A single proline stands at the middle of this site. It sits in an exposed loop of the target, a plantacyanin from the grass family, Poaceae (the sequence may be one domain of it), and much of the binder gathers around it. The binder is a nanobody of 121 residues, numbered here sequentially along the chain. Structures and outcomes alike are computed; nothing has been tested at the bench.

Target sequence: MAGGISRVWPVGDSAGWTFGVFRWPNYKPFEAGDVLLFHYKPGMHNVVQVGLQQYEMCELSGKATVWSSGDDHVILNRGMSYFISCMPGDCQRGMKIAVTAR

Starting nanobody sequence: QVQLQESGGGLVQAGGSLRLSCAASGRGSRPFAMGWFRQAPGKEREFVAAINLDTGGTNYADSVKGRFTISRDNAKNTVYLQMNSLKPEDTAVYYCAAVVRDSSGSIKWYWGQGTQVTVSS

Folding the sequences together gives this model.
Amino acid sequence: MAGGISRVWPVGDSAGWTFGVFRWPNYKPFEAGDVLLFHYKPGMHNVVQVGLQQYEMCELSGKATVWSSGDDHVILNRGMSYFISCMPGDCQRGMKIAVTAR
Amino acid sequence: QVQLQESGGGLVQAGGSLRLSCAASGRGSRPFAMGWFRQAPGKEREFVAAINLDTGGTNYADSVKGRFTISRDNAKNTVYLQMNSLKPEDTAVYYCAAVVRDSSGSIKWYWGQGTQVTVSS
């Protein structure tokens, strides 16, 4: 169809954005323009778009987009995107994902 | 630049209590989240507790739920960890962490130097 149809992907499925979700993106056919939905209790976590190094090391340095509403809709760009929660302990406990969108 | 100063560690008998403090200071030093980690000899550093300084939302490791309470005093840029019903397994160096957004939009983690907690049986 002209203009494409964006898919909405609930991160973590029914479990939501929570600890240990890092394998959730595996084998999913994400496309640019798709939306990731991060659902969680506001104030408990957040969503931070980071680079590969920050994702791997669970470290923050530099500018980053942050969402914190508890119901965040994030539009995917083509290529690799990395998301963590930067609340202390969250990323280290597997609250991070790496997403490839074609 | 933010500096974190932990205090309140020490030696305590099992079943006892301690209260740790962590004060954040420095120019542009208002963290939006703070927390506690601990590291016992020969073990990886593990998460203990965190607090969102804007909302007051808290999160705890399963091993400390019901025994430890994190709290804040935003006027002093300080968080506290009240540790009750202490067990020998809680023996570790406790580290404070803070997450700060500066005026340029950069987000950075800061770590304290740690405070020793020793729980004797």

The proline is P88 of the target, flanked by target C86, M87 and G89. In the starting design's modelled complex, binder F37 and F47 (framework), A50 (CDR2), and V99 and W109 (CDR3) all rest against it. Binder F32 and A33 in CDR1 cover target C86 and M87. CDR2 reaches target G43 and M44 through T55 and N59, while CDR3 runs along target L60, G62 and V66. Each mutant below is compared with the best design so far, which at first is the starting design.

## F to V at position 32, A to V at position 50

In silico, F to V at position 32 with A to V at position 50 should sharply lower affinity for the target. In the best design so far, F32 (CDR1) covers target C86 and A50 (CDR2) sits against target P88. The mutant gives no trustworthy placement, so its own contacts cannot be read. One substitution removes an aromatic ring and the other adds bulk beside the proline; either could be responsible, and the pair does not say which. The starting design stays the best.

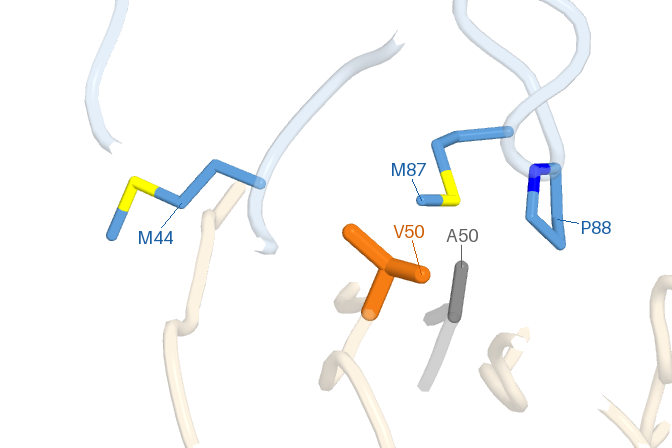
A to V at position 50, near target M44, M87 and P88, with the old side chain in gray, the new one in orange and the target in blue. These views use one predicted model apiece and draw its polar contacts as dashes; the text counts only contacts that most of the models share.

## M to L at position 34

M to L at position 34 and its predicted consequence for complex formation: no real difference. Position 34, in CDR1, only grazes target P88, before and after. Both side chains are hydrophobic and similar in size, which probably explains the tolerance. Small new contacts appear elsewhere, binder F37 with target Q92 and binder S106 with target K63, without a visible benefit. The best design so far is unchanged.

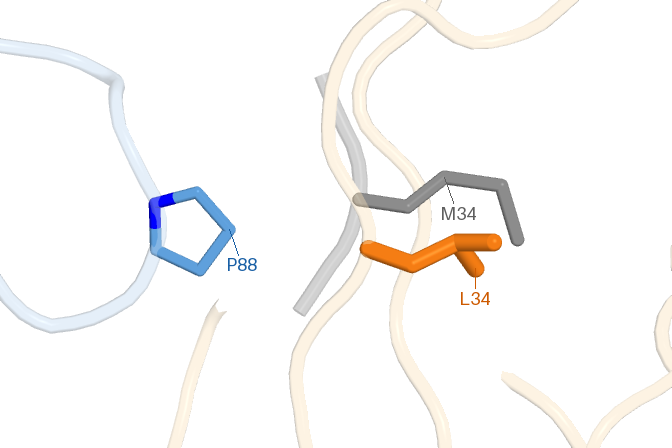
M to L at position 34, drawn with target P88.

## I to L at position 51

I to L at position 51 has almost no effect on predicted binding. This CDR2 residue makes only slight contact with target M87, and the leucine does the same. The two side chains are isomers, equally greasy, so a near-identical result is unsurprising. The starting design is still the one to beat.

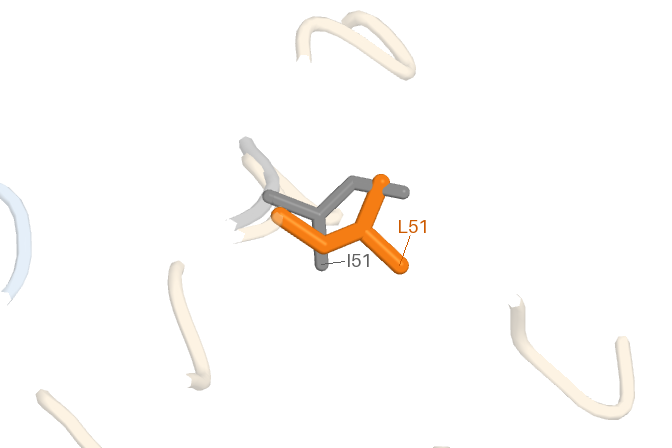
I to L at position 51, where no target residue is close enough to be drawn.

## N to F at position 59, R to W at position 101

If N to F at position 59 and R to W at position 101 are introduced together, binding to the target is expected to weaken greatly. N59 (CDR2) lies against target M44, and R101 (CDR3) against target V66. The model finds no reliable arrangement for the mutant. Two large aromatic residues replace two polar ones, and crowding may be the problem, but the blame cannot be divided between them. The best design so far stands.

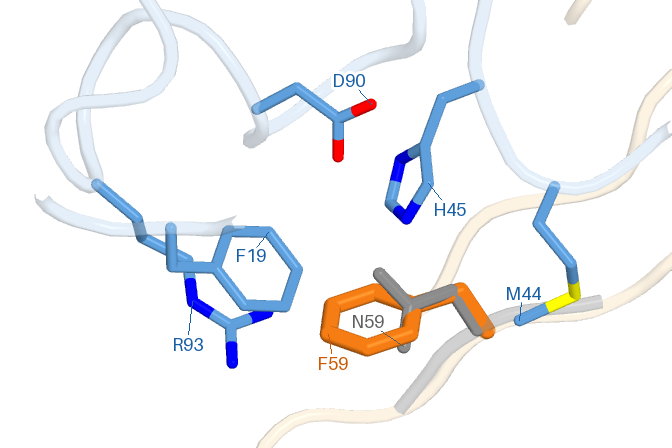
N to F at position 59, laid onto the earlier design's pose, with target F19, M44, H45, D90 and R93.

## F to L at position 32, N to D at position 52

F to L at position 32 with N to D at position 52: predicted binding deteriorates versus the best design so far. F32 covers target C86, and N52 (CDR2) rests against target M87. Neither new side chain can be placed with confidence. Leucine keeps the grease at position 32 but loses the ring, while aspartate brings a negative charge next to a hydrophobic methionine; either change may contribute. The mutant is not carried forward.

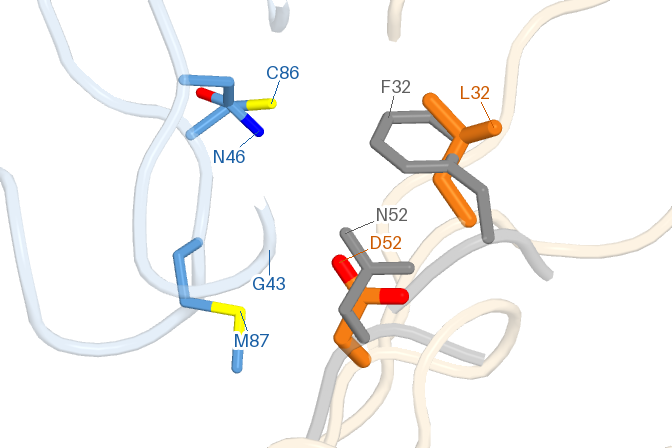
F to L at position 32 and N to D at position 52, with target G43, N46, C86 and M87.

## I to N at position 107

In silico, I to N at position 107 should lower affinity for the target by a large margin. In CDR3, I107 presses against target L60, and its backbone hydrogen-bonds to the backbone of target G62. With asparagine, no dependable pose remains. This is a lone substitution, so the loss belongs to it: a polar side chain probably suits this greasy spot poorly. The starting design remains the best.

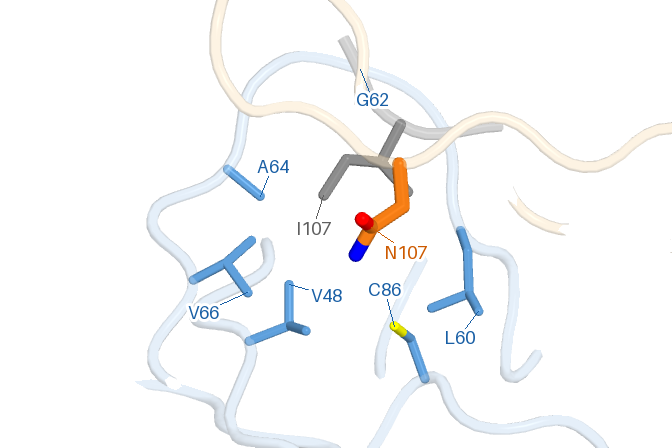
I to N at position 107, with target V48, L60, G62, A64, V66 and C86.

## N to F at position 52, S to Y at position 106

N to F at position 52 with S to Y at position 106, and the predicted consequence for complex formation: a loss. N52 touches target M87, and S106 (CDR3) touches target G62. Both replacements are much larger and aromatic, and the modelled complex is no longer well defined. Extra bulk is a plausible cause, though the two positions are not separated. The best design so far does not change.

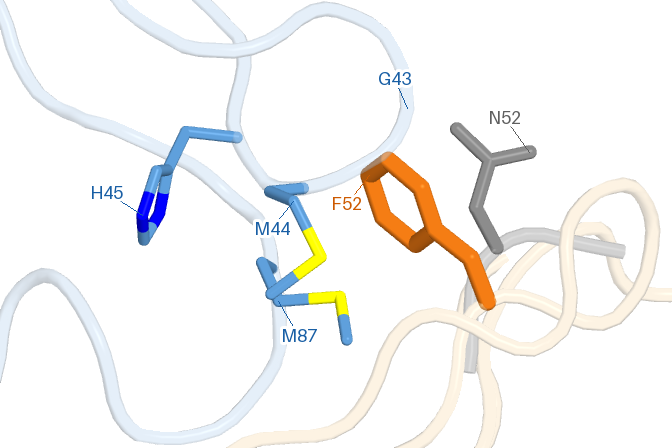
N to F at position 52, with target G43, M44, H45 and M87.

## K to L at position 108

K to L at position 108 has little or no effect on predicted binding. K108, in CDR3, just brushes target L60; L108 settles against target S61 instead. Binder S106 also gains a side-chain hydrogen bond to the backbone of target K63. These gains do not register in the outcome, perhaps because a greasy side chain earns little beside a polar serine. The starting design is kept.

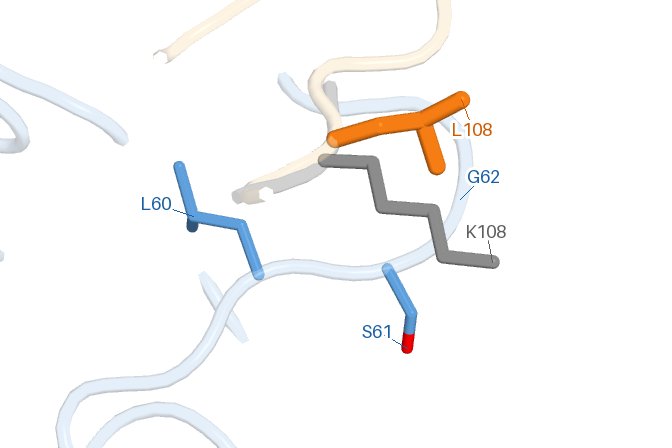
K to L at position 108, with target L60, S61 and G62.

## K to D at position 108

If K to D at position 108 is introduced into the binder, binding to the target is predicted to improve. Where K108 only skims target L60, the D108 side chain hydrogen-bonds to the backbone of target G62. Binder F37 also picks up contact with target Q92. The new polar bond, which neither lysine nor leucine makes here, is the likeliest reason. This mutant becomes the best design so far.

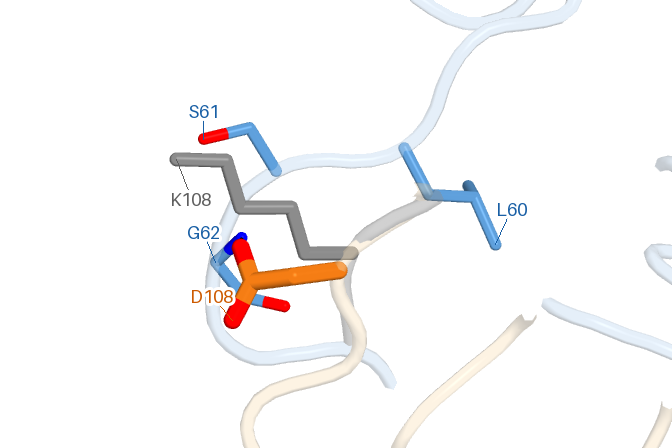
K to D at position 108, with target L60, S61 and G62.

## G to F at position 105

G to F at position 105: predicted binding deteriorates versus the best design so far, which now carries D108. The backbone of G105 (CDR3) hydrogen-bonds to the backbone of target A64; F105 loses that bond and merely skims A64. Binder R101 also leaves target V66, and binder W109 trades target P88 for C86. The bulk of phenylalanine probably disturbs the loop where glycine fits. The D108 design stays in front.

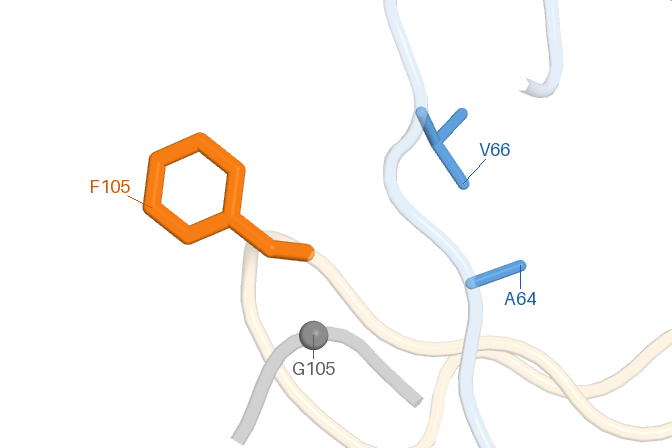
G to F at position 105, the old binder laid onto the new pose, with target A64 and V66.

## T to V at position 58

In silico, T to V at position 58 should not noticeably alter affinity for the target. T58, in CDR2, makes only marginal contact with target M44, and so does V58. The two side chains are nearly the same size, and the hydroxyl that valine lacks makes no recorded bond to the target. The best design so far holds its place.

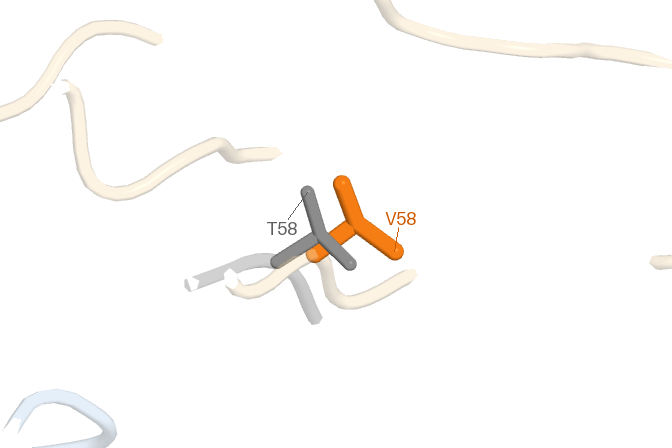
T to V at position 58, where no target residue is close enough to be drawn.

## I to L at position 107, W to Q at position 109

I to L at position 107 with W to Q at position 109, and the predicted consequence for complex formation: a gain. I107 touches target L60 and V66; L107 reaches target V48, L60, A64 and V66, and its backbone bonds to S61 as well as G62. Q109 keeps contact with target L60 but gives up W109's contact with P88 and its backbone bond to L60. The D108 bond to G62 also disappears, while binder V99 gains L60. The wider hydrophobic contact of L107 may outweigh the losses, but the pair is never split. The mutant is the new best design so far.

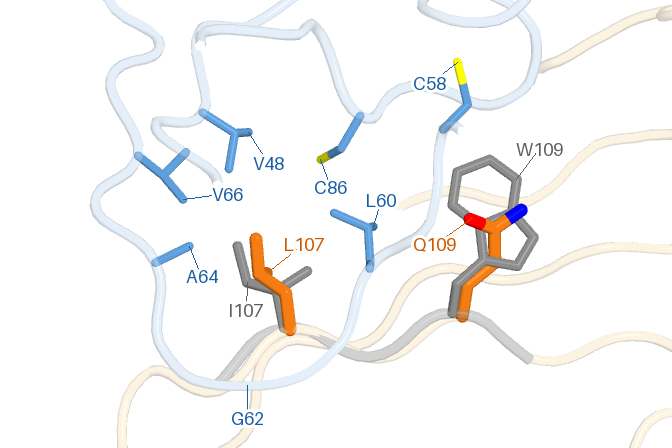
I to L at position 107 and W to Q at position 109, with target V48, C58, L60, G62, A64, V66 and C86.

## G to N at position 57

G to N at position 57 improves predicted binding. G57 (CDR2) hardly meets target G43 and M44, whereas N57 lies firmly against both. Nearby, binder N59 gains a hydrogen bond with target R93, while L107 loses its contact with target A64. Glycine has no side chain to offer, so the added contact is a reasonable explanation. This substitution is carried forward as the best design so far.

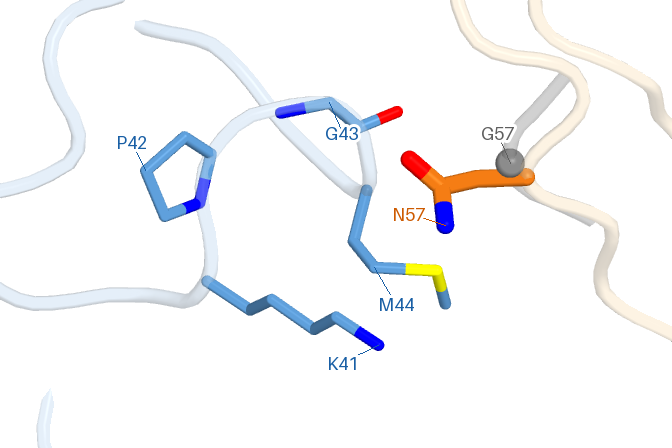
G to N at position 57, with target K41, P42, G43 and M44.

## G to H at position 35, T to A at position 58

If G to H at position 35 and T to A at position 58 are introduced together, binding to the target is predicted to weaken greatly. G35 (CDR1) lightly touches target P88, and T58 lightly touches target M44. No credible pose survives. Histidine puts a ring where there was no side chain, so crowding is a fair suspicion, but T to A is not tested alone. The N57 design remains the best.

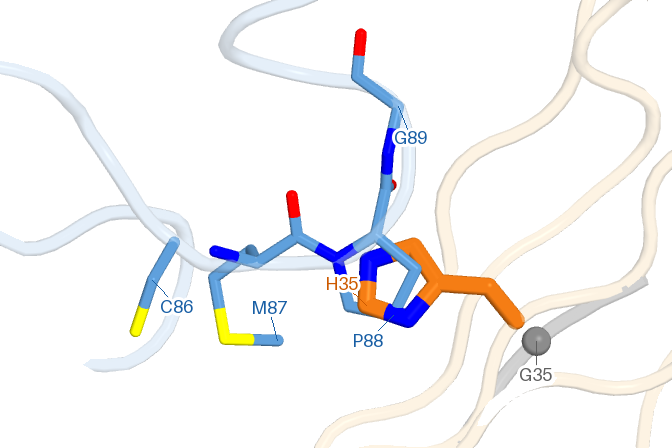
G to H at position 35, laid onto the earlier design's pose, with target C86, M87, P88 and G89.

## G to Y at position 35

G to Y at position 35: predicted binding deteriorates severely versus the best design so far. Here the substitution stands alone, and the slight contact of G35 with target P88 again gives way to a complex the model cannot settle. Tyrosine is large, and there is probably no room for it. The best design so far is unchanged.

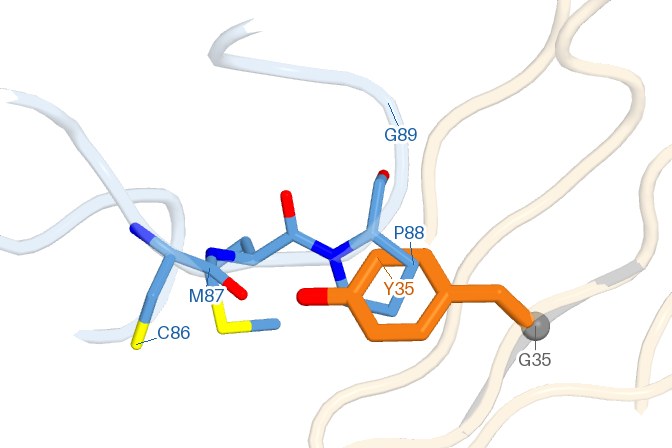
G to Y at position 35, laid onto the earlier design's pose, with target C86, M87, P88 and G89.

## L to R at position 107

In silico, L to R at position 107 should lower affinity for the target drastically. L107 rests against target V48, L60 and V66, with its backbone bonded to G62. Arginine leaves no confident placement. Its positive charge is likely a poor match for three hydrophobic neighbours. L107 stays.

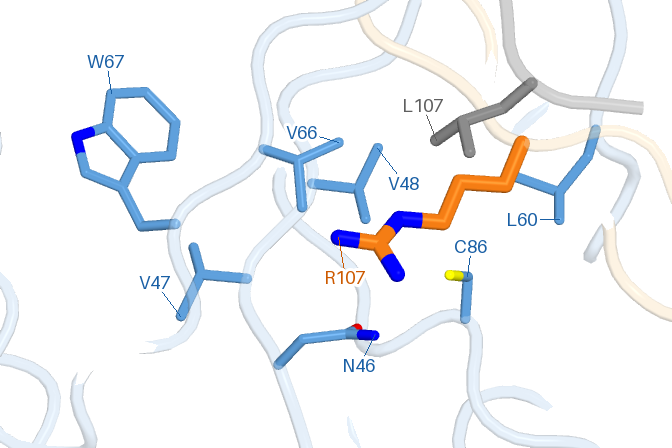
L to R at position 107, laid onto the earlier design's pose, with target N46, V47, V48, L60, V66, W67 and C86.

## N to H at position 59

N to H at position 59 and its predicted consequence for complex formation: a loss. N59 touches target M44 and hydrogen-bonds with target R93. H59 keeps both and adds contact with target F19, while the backbone of binder S104 gains a hydrogen bond to target K63. The contacts do not explain why the result is worse. N59 is retained.

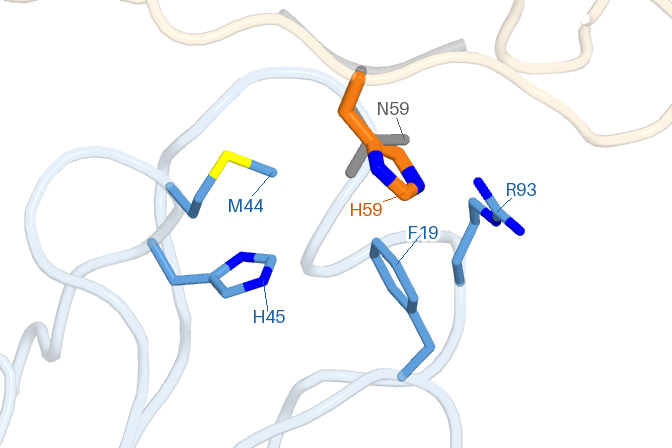
N to H at position 59, with target F19, M44, H45 and R93.

## The final design

The overall best is the mutant carrying N57, L107, D108 and Q109, predicted to bind far better than the starting design.

Final nanobody sequence: QVQLQESGGGLVQAGGSLRLSCAASGRGSRPFAMGWFRQAPGKEREFVAAINLDTGNTNYADSVKGRFTISRDNAKNTVYLQMNSLKPEDTAVYYCAAVVRDSSGSLDQYWGQGTQVTVSS

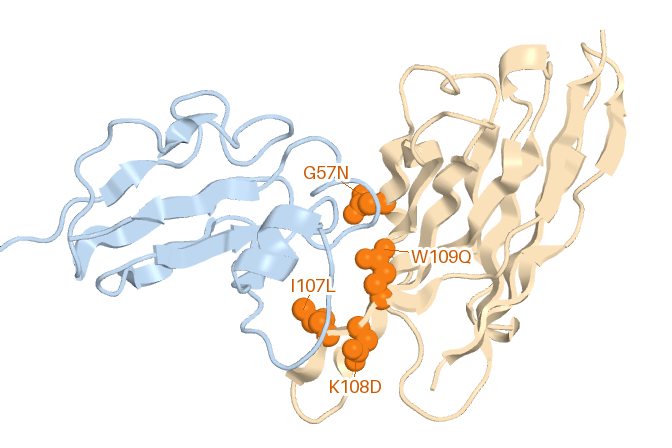
The whole final complex, with the target in pale blue, the binder in pale orange and the side chains that differ from the start as orange spheres.

## What this target wants from a binder

The predictions favor a hydrophobic centre around target P88, supplied by binder F37, F47, A50 and V99, with F32 and A33 beside it on C86 and M87. F32 looks worth keeping, although both of its replacements came with a second substitution. Position 35 should stay glycine: tyrosine alone is predicted to be very damaging.

Position 107 carries the CDR3 side. It needs a greasy side chain against target V48, L60 and V66; asparagine and arginine both fail badly in the model. Leucine is the current choice, though its advantage over isoleucine is not separated from W to Q at position 109. Position 105 favors glycine over phenylalanine. Aspartate at 108 is predicted to beat lysine and leucine, but its bond to G62 is absent from the final complex, so the reason it still helps, if it does, is open.

On the CDR2 side, asparagine suits position 57, against target G43 and M44, and position 59, by M44 and R93. N52, which in the final model also bonds to the backbone of G43, and S106 are best left alone, with the caution that neither was varied singly. Positions 34, 51 and 58 accept close hydrophobic or similarly sized swaps, and so offer little to gain from them. What to avoid is bulk at glycine positions 35 and 105, and polar or charged side chains at 107.